Antibody Fv variants against a bacterial toxin-antitoxin protein

The binder covers a surface made of several strands, their neighboring loops and a little helix, mixing aromatic and basic side chains. The target is a toxin-antitoxin protein from candidate phyla bacteria, and the binder is an antibody Fv.

Target sequence: MLKRFDEWNELKKNLQKYSMPPYFKPREIWWCHLGSNIGFEQDGKGADFARPVLVLNSYNRNIFLAVPLSSKIKPDNFYYKKIKYSNNRYSVIISQIRLLDSKRLIRKITTLDKKQFEEVRNCVKAII

Starting heavy and light chains: VH: EVQLQQSGAELVKPGASVKLSCKASGYTFTLSQYHWVKQRPGRGLEWIGRINTYDGDIKYNLKFKSKATLTVDKPSSTAYMQLSSLTSEDSAVYYCARDDLQTPDPEYYWGQGTTLTVSS VL: QAVVTQESALTTSPGETVTLTCRSSTGAVNDFNQPNWVQEKPRHLFTGLIGGTTYRVPGVPARFSGSLIGNKAALTITGAQTEDEAIYFCALTDQGPLVFGGGTKLTVL

Predicted complex (target, then binder):
């Protein structure tokens, strides 16, 4: 299966050169240029190589720790945690935790409530 | 199909306040933000600000920060903009645009506009 | 604050291809300016056409396409129709506020 690595590489160069990174905070959910990655590493979809991510923690104005979301619902286990915001359900992919730069952020979707956020944080802690 | 219905035309006196509304009808997109835009004759479009319908986050164009107040009523899917201390410079057509946040790219659905006339 | 510039008017004929452009005073337009296009028809009928650089809003006819050409955002109408006669606005973001161009009046004769 051929992944769109060359196409992603062009977007990646544009991100590096032109992106004007937004301000962001923990608990925020953002569309993010996740890219095209290797093997089973989580990819973004569509022309933007995009997937929603939940910001777990920020280390400075640029670098943050995040977990991607999927609209394909999975049972809760070591690697998946269901969340809900608005009237939609999602699975957080705990095992795909990533360190990312804010240049990848496209636009904010919303802020996850504190209770669910702490549940996700606990799931992350439990697998490291 | 999502349609936005804005409140009717307003004729108000200088110094007053007015509250404009923008209501979504049809099938509901639950994850959205509302933008407000001003159009004066012969003068393009000016962005006023936007509000996120779920977490209530607001951004204003600094030009309008002391003029406009954005709110939402989640149960009715209605966005509001209050304009205060009206002057003749506030006479314009005001639009709302609903941005569907379920895509990484903006997806705007526009209301029909509300004409505001401020006249002494 | 950026100034967003569009052609004031363009004329085309049914079946022809026409391209409208959108320029920023602060530099080259790219995806991170989130260029988008809206059509205004008489009686304040606004229709979002393109979100971001290339994303066609669902329900918008396929003859409308968005792109970047050189240092500008572009809206191309391939095979213009008489009902495409309208005013077309582009909007760009410049680190916060959304800035609209002055609009292009498209005449289809």
């Amino acid at each position: 299966m051929l992944k769109r690595f060359d196409e992603w590489n062009e977007l990646k160069k544009n991100l590096q050169k032109y992106s004007m990174p937004p301000y962001f905070k923990p608990r925020e959910i953002w569309w993010c240029h996740l890219g095209s990655n290797i093997g089973f590493e989580q990819d973004g979809k569509g022309a933007d190589f995009a997937r929603p991510v939940l910001v777990l923690n920020s280390y400075n104005r640029n670098i943050f720790l995040a977990v991607p979301l999927s609209s394909k619902i999975k049972p809760d286990n070591f690697y998946y945690k269901k969340i809900k915001y608005s009237n939609n359900r999602y699975s957080v992919i705990i095992s795909q935790i990533r360190l990312l730069d804010s240049k990848r952020l496209i636009r904010k979707i919303t802020t996850l409530d504190k209770k669910q956020f702490e549940e996700v944080r606990n799931c992350v802690k439990a697998i490291i | 199909e999502v349609q936005l219905q804005q409140s009717g035309a307003e004729l108000v006196k200088p110094g007053a306040s007015v509250k404009l509304s923008c209501k979504a009808s049809g099938y509901t997109f639950t994850l959205s933000q509302y933008h407000w835009v001003k159009q004066r004759p012969g003068r393009g479009l000016e962005w006023i600000g936007r509000i996120n319908t779920y977490d209530g986050d607001i951004k204003y164009n600094l030009k309008f920060k002391s003029k406009a107040t954005l709110t939402v009523d989640k149960p009715s899917s209605t966005a509001y903009m209050q304009l205060s201390s009206l002057t003749s410079e506030d006479s314009a057509v005001y639009y709302c645009a609903r941005d569907d946040l379920q895509t990484p790219d903006p997806e705007y659905y526009w209301g029909q506009g509300t004409t505001l006339t401020v006249s002494s | 604050q950026a100034v967003v510039t569009q052609e004031s008017a363009l004329t085309t004929s049914p079946g022809e291809t026409v391209t409208l452009t959108c320029r920023s005073s602060t530099g080259a337009v790219n995806d991170f300016n989130q260029p988008n296009w809206v059509q205004e028809k008489p009686r304040h009928l606004f229709t979002g056409l393109i979100g971001g650089t290339t994303y066609r809003v669902p329900g918008v006819p396929a003859r409308f396409s968005g792109s970047l050409i050189g240092n500008k955002a572009a809206l191309t109408i391939t095979g213009a129709q008489t009902e495409d006669e309208a005013i077309y606005f582009c909007a760009l973001t410049d680190q916060g506020p959304l800035v609209f161009g002055g609009g292009t009046k498209l005449t289809v004769l």

Numbering is sequential along each chain. Binder residues are marked heavy or light, and all others belong to the target. Structures and outcomes alike are computed, with nothing measured. Each step is compared with the reference, the best design so far, beginning with the starting Fv.

Step 1. Heavy p.Asp99Gly, p.Asp100Ala and p.Thr103Arg together are strongly disfavored by the calculation. In the reference, all three CDR-H3 residues engage Arg107: heavy Asp99 by a salt bridge, heavy Asp100 and Thr103 by backbone hydrogen bonds. The variant has no reliable placement. Removing two acids and adding a base near an arginine is plausibly costly, but the swaps cannot be separated here.

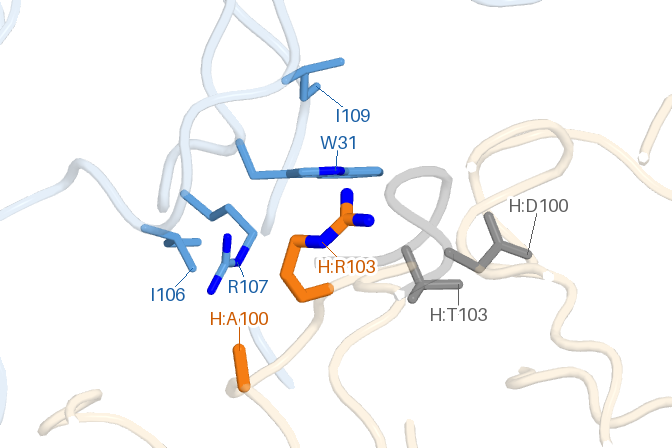
Heavy p.Thr103Arg and p.Asp100Ala near Trp31, Ile106, Arg107 and Ile109, with old side chains gray, new ones orange and target residues blue. Dashes in these pictures mark polar contacts in a single prediction; the text follows the consensus of the predictions, so the two can differ.

Step 2. With heavy p.Asp55Asn, predicted binding is greatly reduced. Heavy Asp55 in CDR-H2 forms a salt bridge with Lys108, rests against Thr110 and Thr111, and hydrogen-bonds to the side chain and backbone of Thr111. Asparagine is similar in size, yet the complex becomes uncertain, suggesting that the carboxylate matters as a charge or hydrogen-bond acceptor.

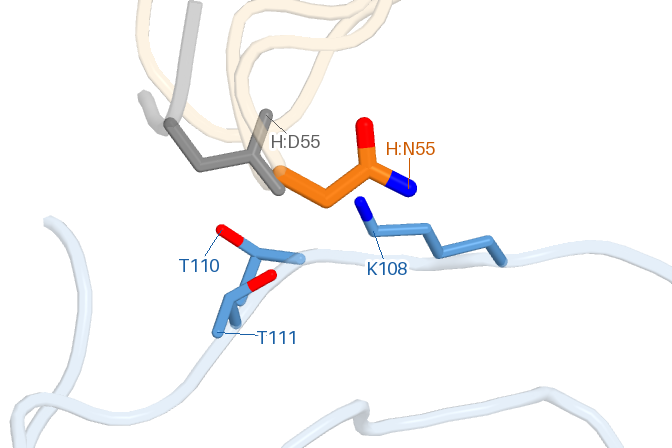
Heavy p.Asp55Asn, overlaid on the reference pose, with Lys108, Thr110 and Thr111.

Step 3. Light p.Gln95Thr leaves predicted binding essentially unchanged. The CDR-L3 glutamine only grazes Met20, and threonine makes no consistent contact, so there seems little to lose at this stage. The swap is not kept.

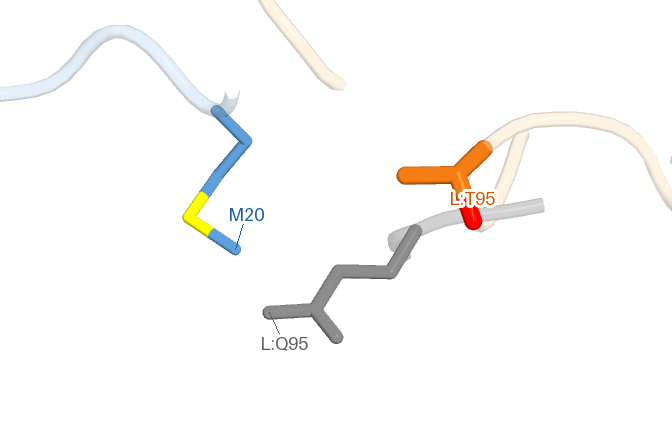
Light p.Gln95Thr with Met20.

Step 4. For light p.Phe32Trp, the calculation shows no clear preference. Light Phe32 in CDR-L1 lies against Asn14, Leu15, Tyr18 and Ser19. Tryptophan keeps Tyr18, moves onto Pro21 and Pro22, and hydrogen-bonds to the Leu105 backbone, while heavy Thr30 loses its backbone bond to Ser86. Gains and losses may cancel, and the reference stands.

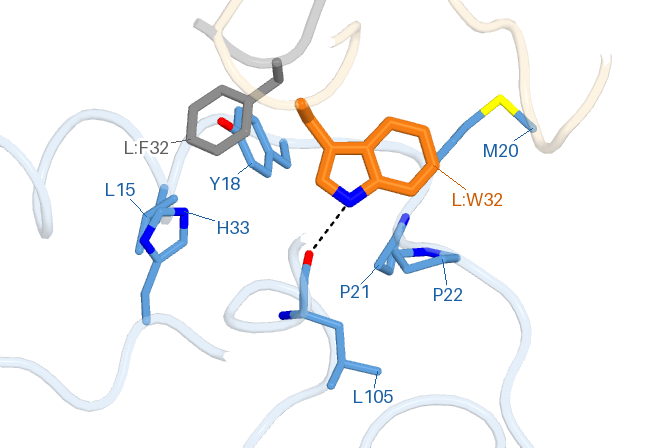
Light p.Phe32Trp with Leu15, Tyr18, Pro21, Pro22 and Leu105.

Step 5. Heavy p.Asp57Leu sharply reduces predicted binding. Heavy Asp57 is the second CDR-H2 acid paired with Lys108. Leucine offers that lysine no countercharge, which may be why no dependable binding arrangement emerges.

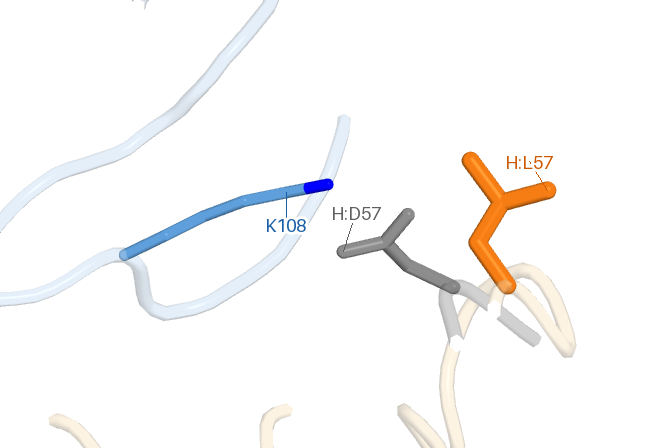
Heavy p.Asp57Leu, overlaid on the reference pose, with Lys108.

Step 6. Heavy p.Asp99Gly, now alone, is strongly disfavored by the calculation. Glycine cannot form the salt bridge to Arg107 and may also loosen CDR-H3, and the Fv has no well-defined position on the target. This swap could account for step 1 by itself, though that does not show the other two to be harmless.

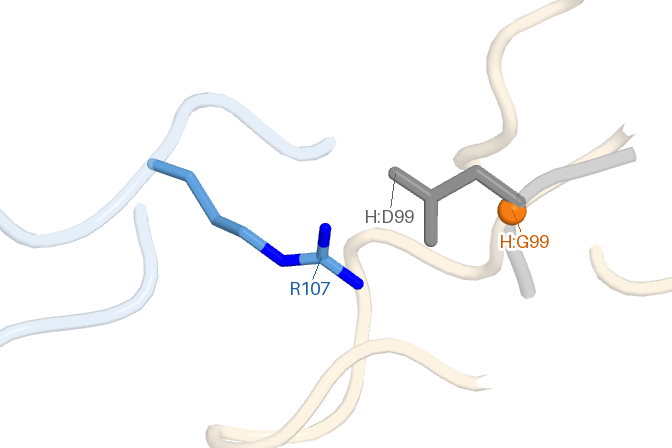
Heavy p.Asp99Gly, overlaid on the reference pose, with Arg107.

Step 7. After heavy p.Asp57Glu, predicted binding is about unchanged. Glutamate keeps the Lys108 salt bridge but approaches the like-charged Glu28. Heavy Thr30 loses its bond to Ser86, and heavy Leu31 leaves Ile109. Set beside the leucine of step 5, this suggests that charge matters more here than length. The reference keeps aspartate.

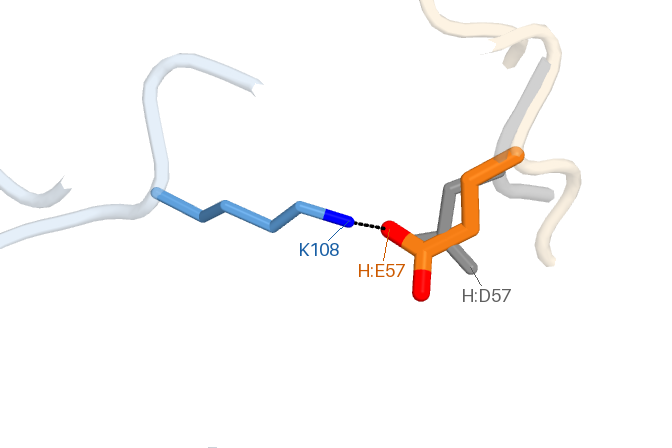
Heavy p.Asp57Glu with Lys108.

Step 8. The calculation strongly disfavors heavy p.Asn52Asp. In the reference, heavy Asn52 hydrogen-bonds to the Ile109 backbone, whereas the variant cannot be placed with confidence. If the amide donates that bond, aspartate cannot replace it, and a third acid in this short stretch of CDR-H2 may add repulsion. An extra negative charge is evidently no sure gain, even near Lys108.

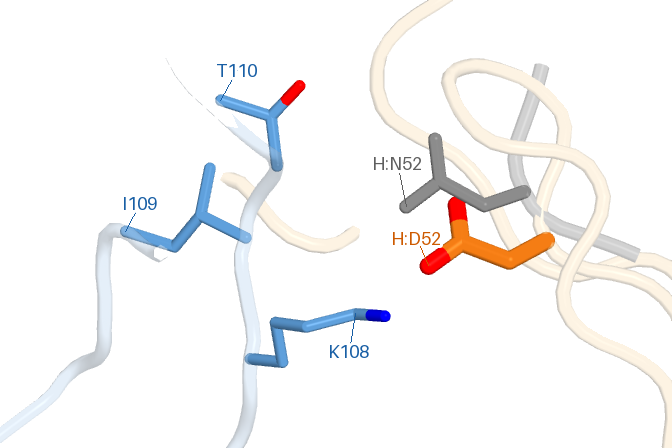
Heavy p.Asn52Asp with Lys108, Ile109 and Thr110.

Step 9. Combining heavy p.Asn52Ser, heavy p.Pro104Ile and light p.Phe32Asp greatly reduces predicted binding. The swaps touch three patches: the bond to Ile109, the proline's seat against Trp31, Asp48, Ala50 and Ile106, and the aromatic contact around Tyr18. The resulting complex is too uncertain to read, and no single swap can be blamed.

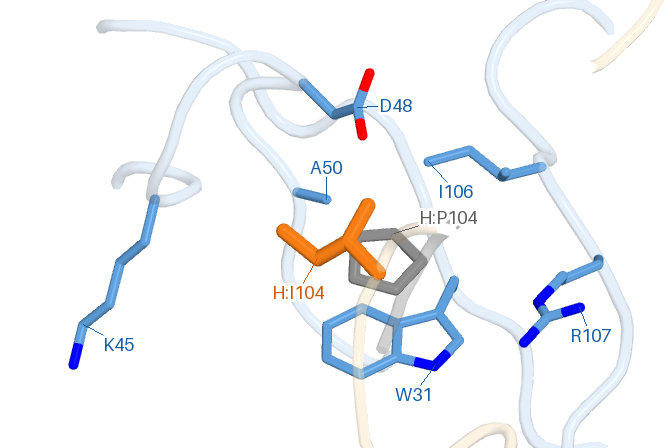
Heavy p.Pro104Ile, overlaid on the reference pose, with Trp31, Asp48, Ala50, Ile106 and Arg107.

Step 10. Light p.Phe32Tyr is favored by the calculation and becomes the reference. The ring keeps Tyr18 and trades its other contacts for Met20, Pro21, Pro22 and Lys103. It also hydrogen-bonds to the Lys103 backbone, presumably through the new hydroxyl. Elsewhere, heavy Thr30 settles against Ser86, heavy Pro106 against Arg107 and light Asp31 against Tyr18. Tryptophan also reaches the prolines without benefit, so the Lys103 contact and these wider adjustments are likelier explanations.

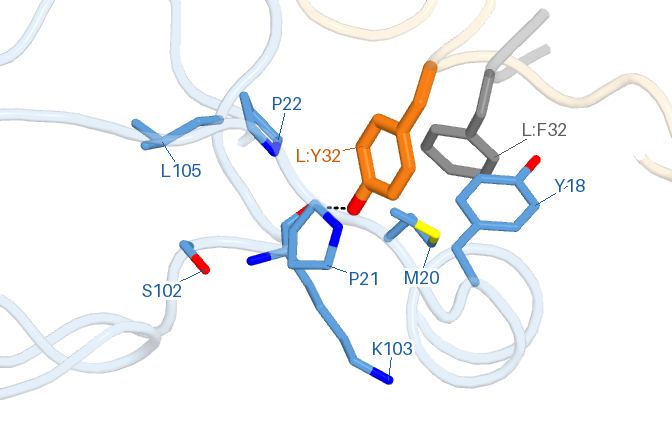
Light p.Phe32Tyr with Tyr18, Met20, Pro21, Pro22 and Lys103.

Step 11. Predicted binding is improved by light p.Asp31Lys, which is carried forward alongside light Tyr32. Aspartate touches only Tyr18. The longer lysine lies along Leu15, Tyr18 and His33 and hydrogen-bonds to His33, so its reach probably helps. Light Asn30 gains a bond to the Ser19 backbone. Meanwhile heavy Asp55 loses its Lys108 salt bridge and part of its hold on Thr111, so that bridge alone may not explain step 2.

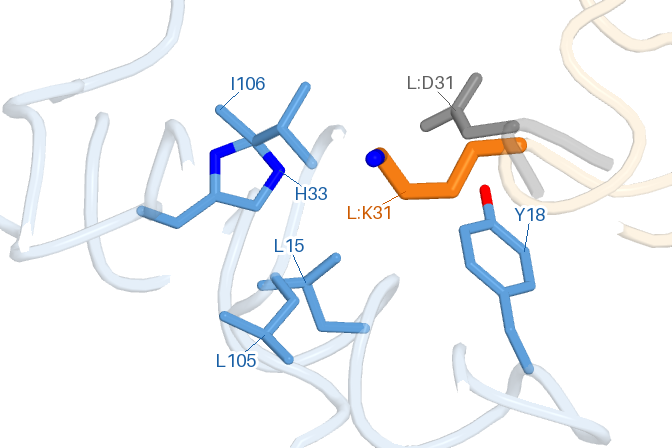
Light p.Asp31Lys with Leu15, Tyr18 and His33.

Step 12. Light p.Tyr32Ile reduces predicted binding. Tyrosine spans Tyr18 through Pro22 and bonds to Lys103, whereas the shorter, branched isoleucine only brushes Met20. Heavy Thr103 and Pro106 also lose contacts with Arg107. Heavy Asp55 regains Lys108 and its Thr111 contacts while giving up a bond to Thr110, apparently too little to compensate. Tyrosine stays.

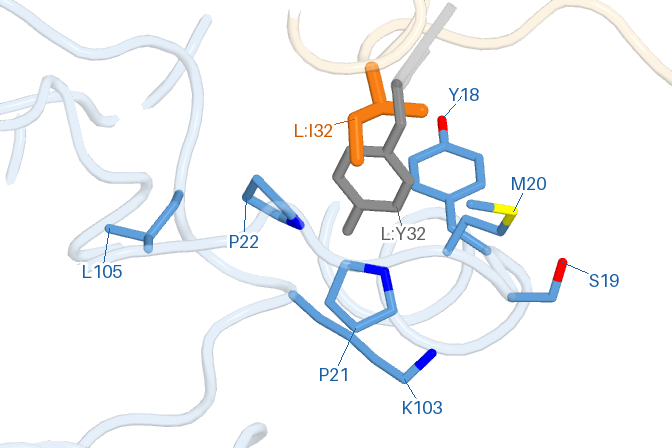
Light p.Tyr32Ile with Tyr18, Ser19, Met20, Pro21, Pro22 and Lys103.

Step 13. Heavy p.Pro104Lys is disfavored by the calculation. Here the proline sits against Trp31 and Ala50, with its backbone bonded to Arg107. Lysine keeps Trp31, touches Ile106 and forms a salt bridge with Asp48, and heavy Leu31 and Gln102 gain contacts with Thr110 and Asn88, respectively. However, the backbone bond goes, as does a bond from heavy Thr103 to Arg107. Proline, which is retained, probably holds CDR-H3 in a shape worth more than the new ion pair.

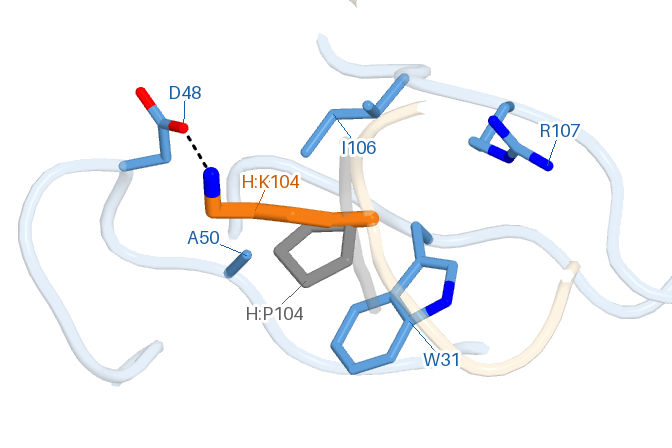
Heavy p.Pro104Lys with Trp31, Asp48, Ala50, Ile106 and Arg107.

Step 14. With heavy p.Asp100Glu, heavy p.Thr103Trp and light p.Gln95Trp, predicted binding is greatly reduced. Heavy positions 100, 103 and 105 all lose hydrogen bonds to Arg107. Light Gln95, by now bonded to the Pro21 and Tyr23 backbones, gives way to a tryptophan that bonds to the Met20 backbone and meets Pro21, Pro22 and Ile106. Light Asn30 and Lys31 lose Ser19 and Leu15, respectively, although heavy Asp55 recovers Lys108. Disruption around Arg107 is a plausible cause, but no swap is isolated and none is kept.

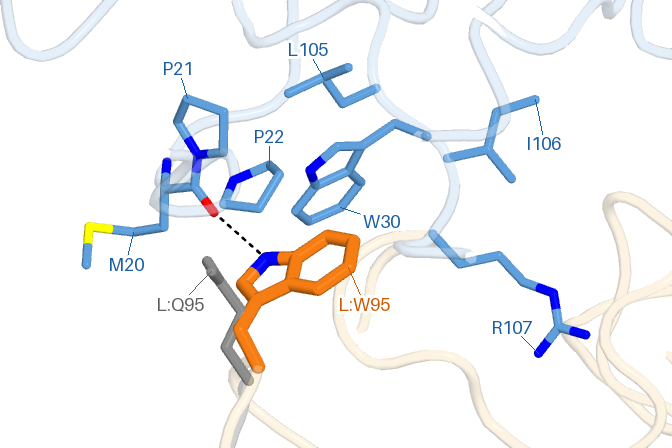
Light p.Gln95Trp with Met20, Pro21, Pro22 and Ile106.

Step 15. Heavy p.Phe29Leu, p.Thr30His and p.Tyr54Trp are jointly favored by the calculation and enter the reference. Heavy position 29 remains marginal. Where threonine only skims Ser86, heavy His30 rests on Asn87 and bonds to it through the backbone, as heavy Thr28 now does too. Heavy Trp54 keeps Tyr85 and Ser86 but drops Thr110. Heavy Leu101 takes over Ile109 from heavy Leu31, and heavy Pro104 regains Asp48, while heavy Asp100 and Thr103 each lose a bond to Arg107. The hold on Asn87 may explain the gain, but credit belongs to the set.

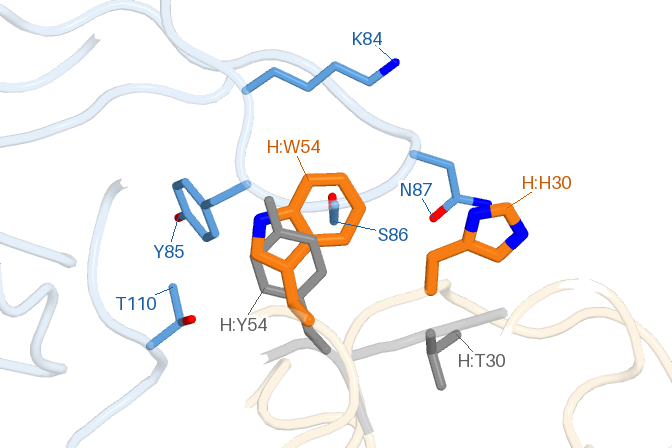
Heavy p.Tyr54Trp and p.Thr30His with Tyr85, Ser86, Asn87 and Thr110.

The best design overall carries light p.Asp31Lys and p.Phe32Tyr with heavy p.Phe29Leu, p.Thr30His and p.Tyr54Trp. Its predicted binding is greatly improved over the start, and its interface is modelled with confidence.

Final heavy and light chains: VH: EVQLQQSGAELVKPGASVKLSCKASGYTLHLSQYHWVKQRPGRGLEWIGRINTWDGDIKYNLKFKSKATLTVDKPSSTAYMQLSSLTSEDSAVYYCARDDLQTPDPEYYWGQGTTLTVSS VL: QAVVTQESALTTSPGETVTLTCRSSTGAVNKYNQPNWVQEKPRHLFTGLIGGTTYRVPGVPARFSGSLIGNKAALTITGAQTEDEAIYFCALTDQGPLVFGGGTKLTVL

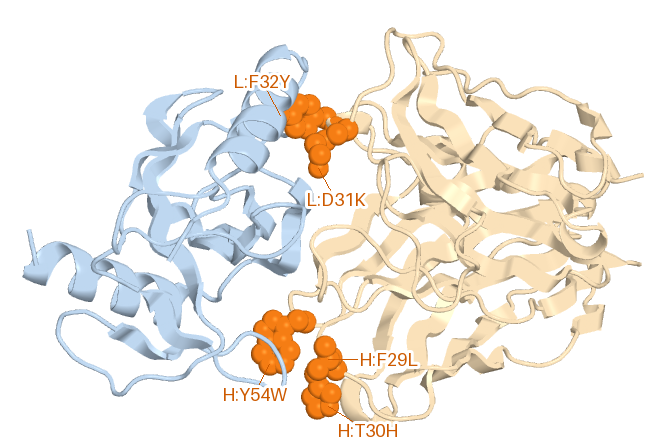
The final complex, with the target pale blue, the binder pale orange and side chains that differ from the start as orange spheres.

On this target, the predictions favor a binder anchored on the strand from Ile106 to Thr111. Arg107 calls for an acid at heavy 99 and backbone hydrogen bonds from CDR-H3, with proline at heavy 104 against Trp31 and Ala50. CDR-H2 does best with asparagine at heavy 52, aspartate at heavy 55 and either acid at heavy 57, although the final model shows no clear Lys108 salt bridge.

On the flanks, the calculation prefers tyrosine at light 32, spanning Tyr18 to Pro22 and bonding to Lys103, and lysine at light 31, reaching His33. The Tyr85 to Asn87 loop suits heavy Leu29, His30 and Trp54, tested only as a group. The predictions argue against neutralizing the heavy-chain acids at 55, 57 and 99, adding an acid at heavy 52, replacing light Tyr32 with a short aliphatic residue, or gaining a salt bridge at the expense of CDR-H3's fit against Arg107.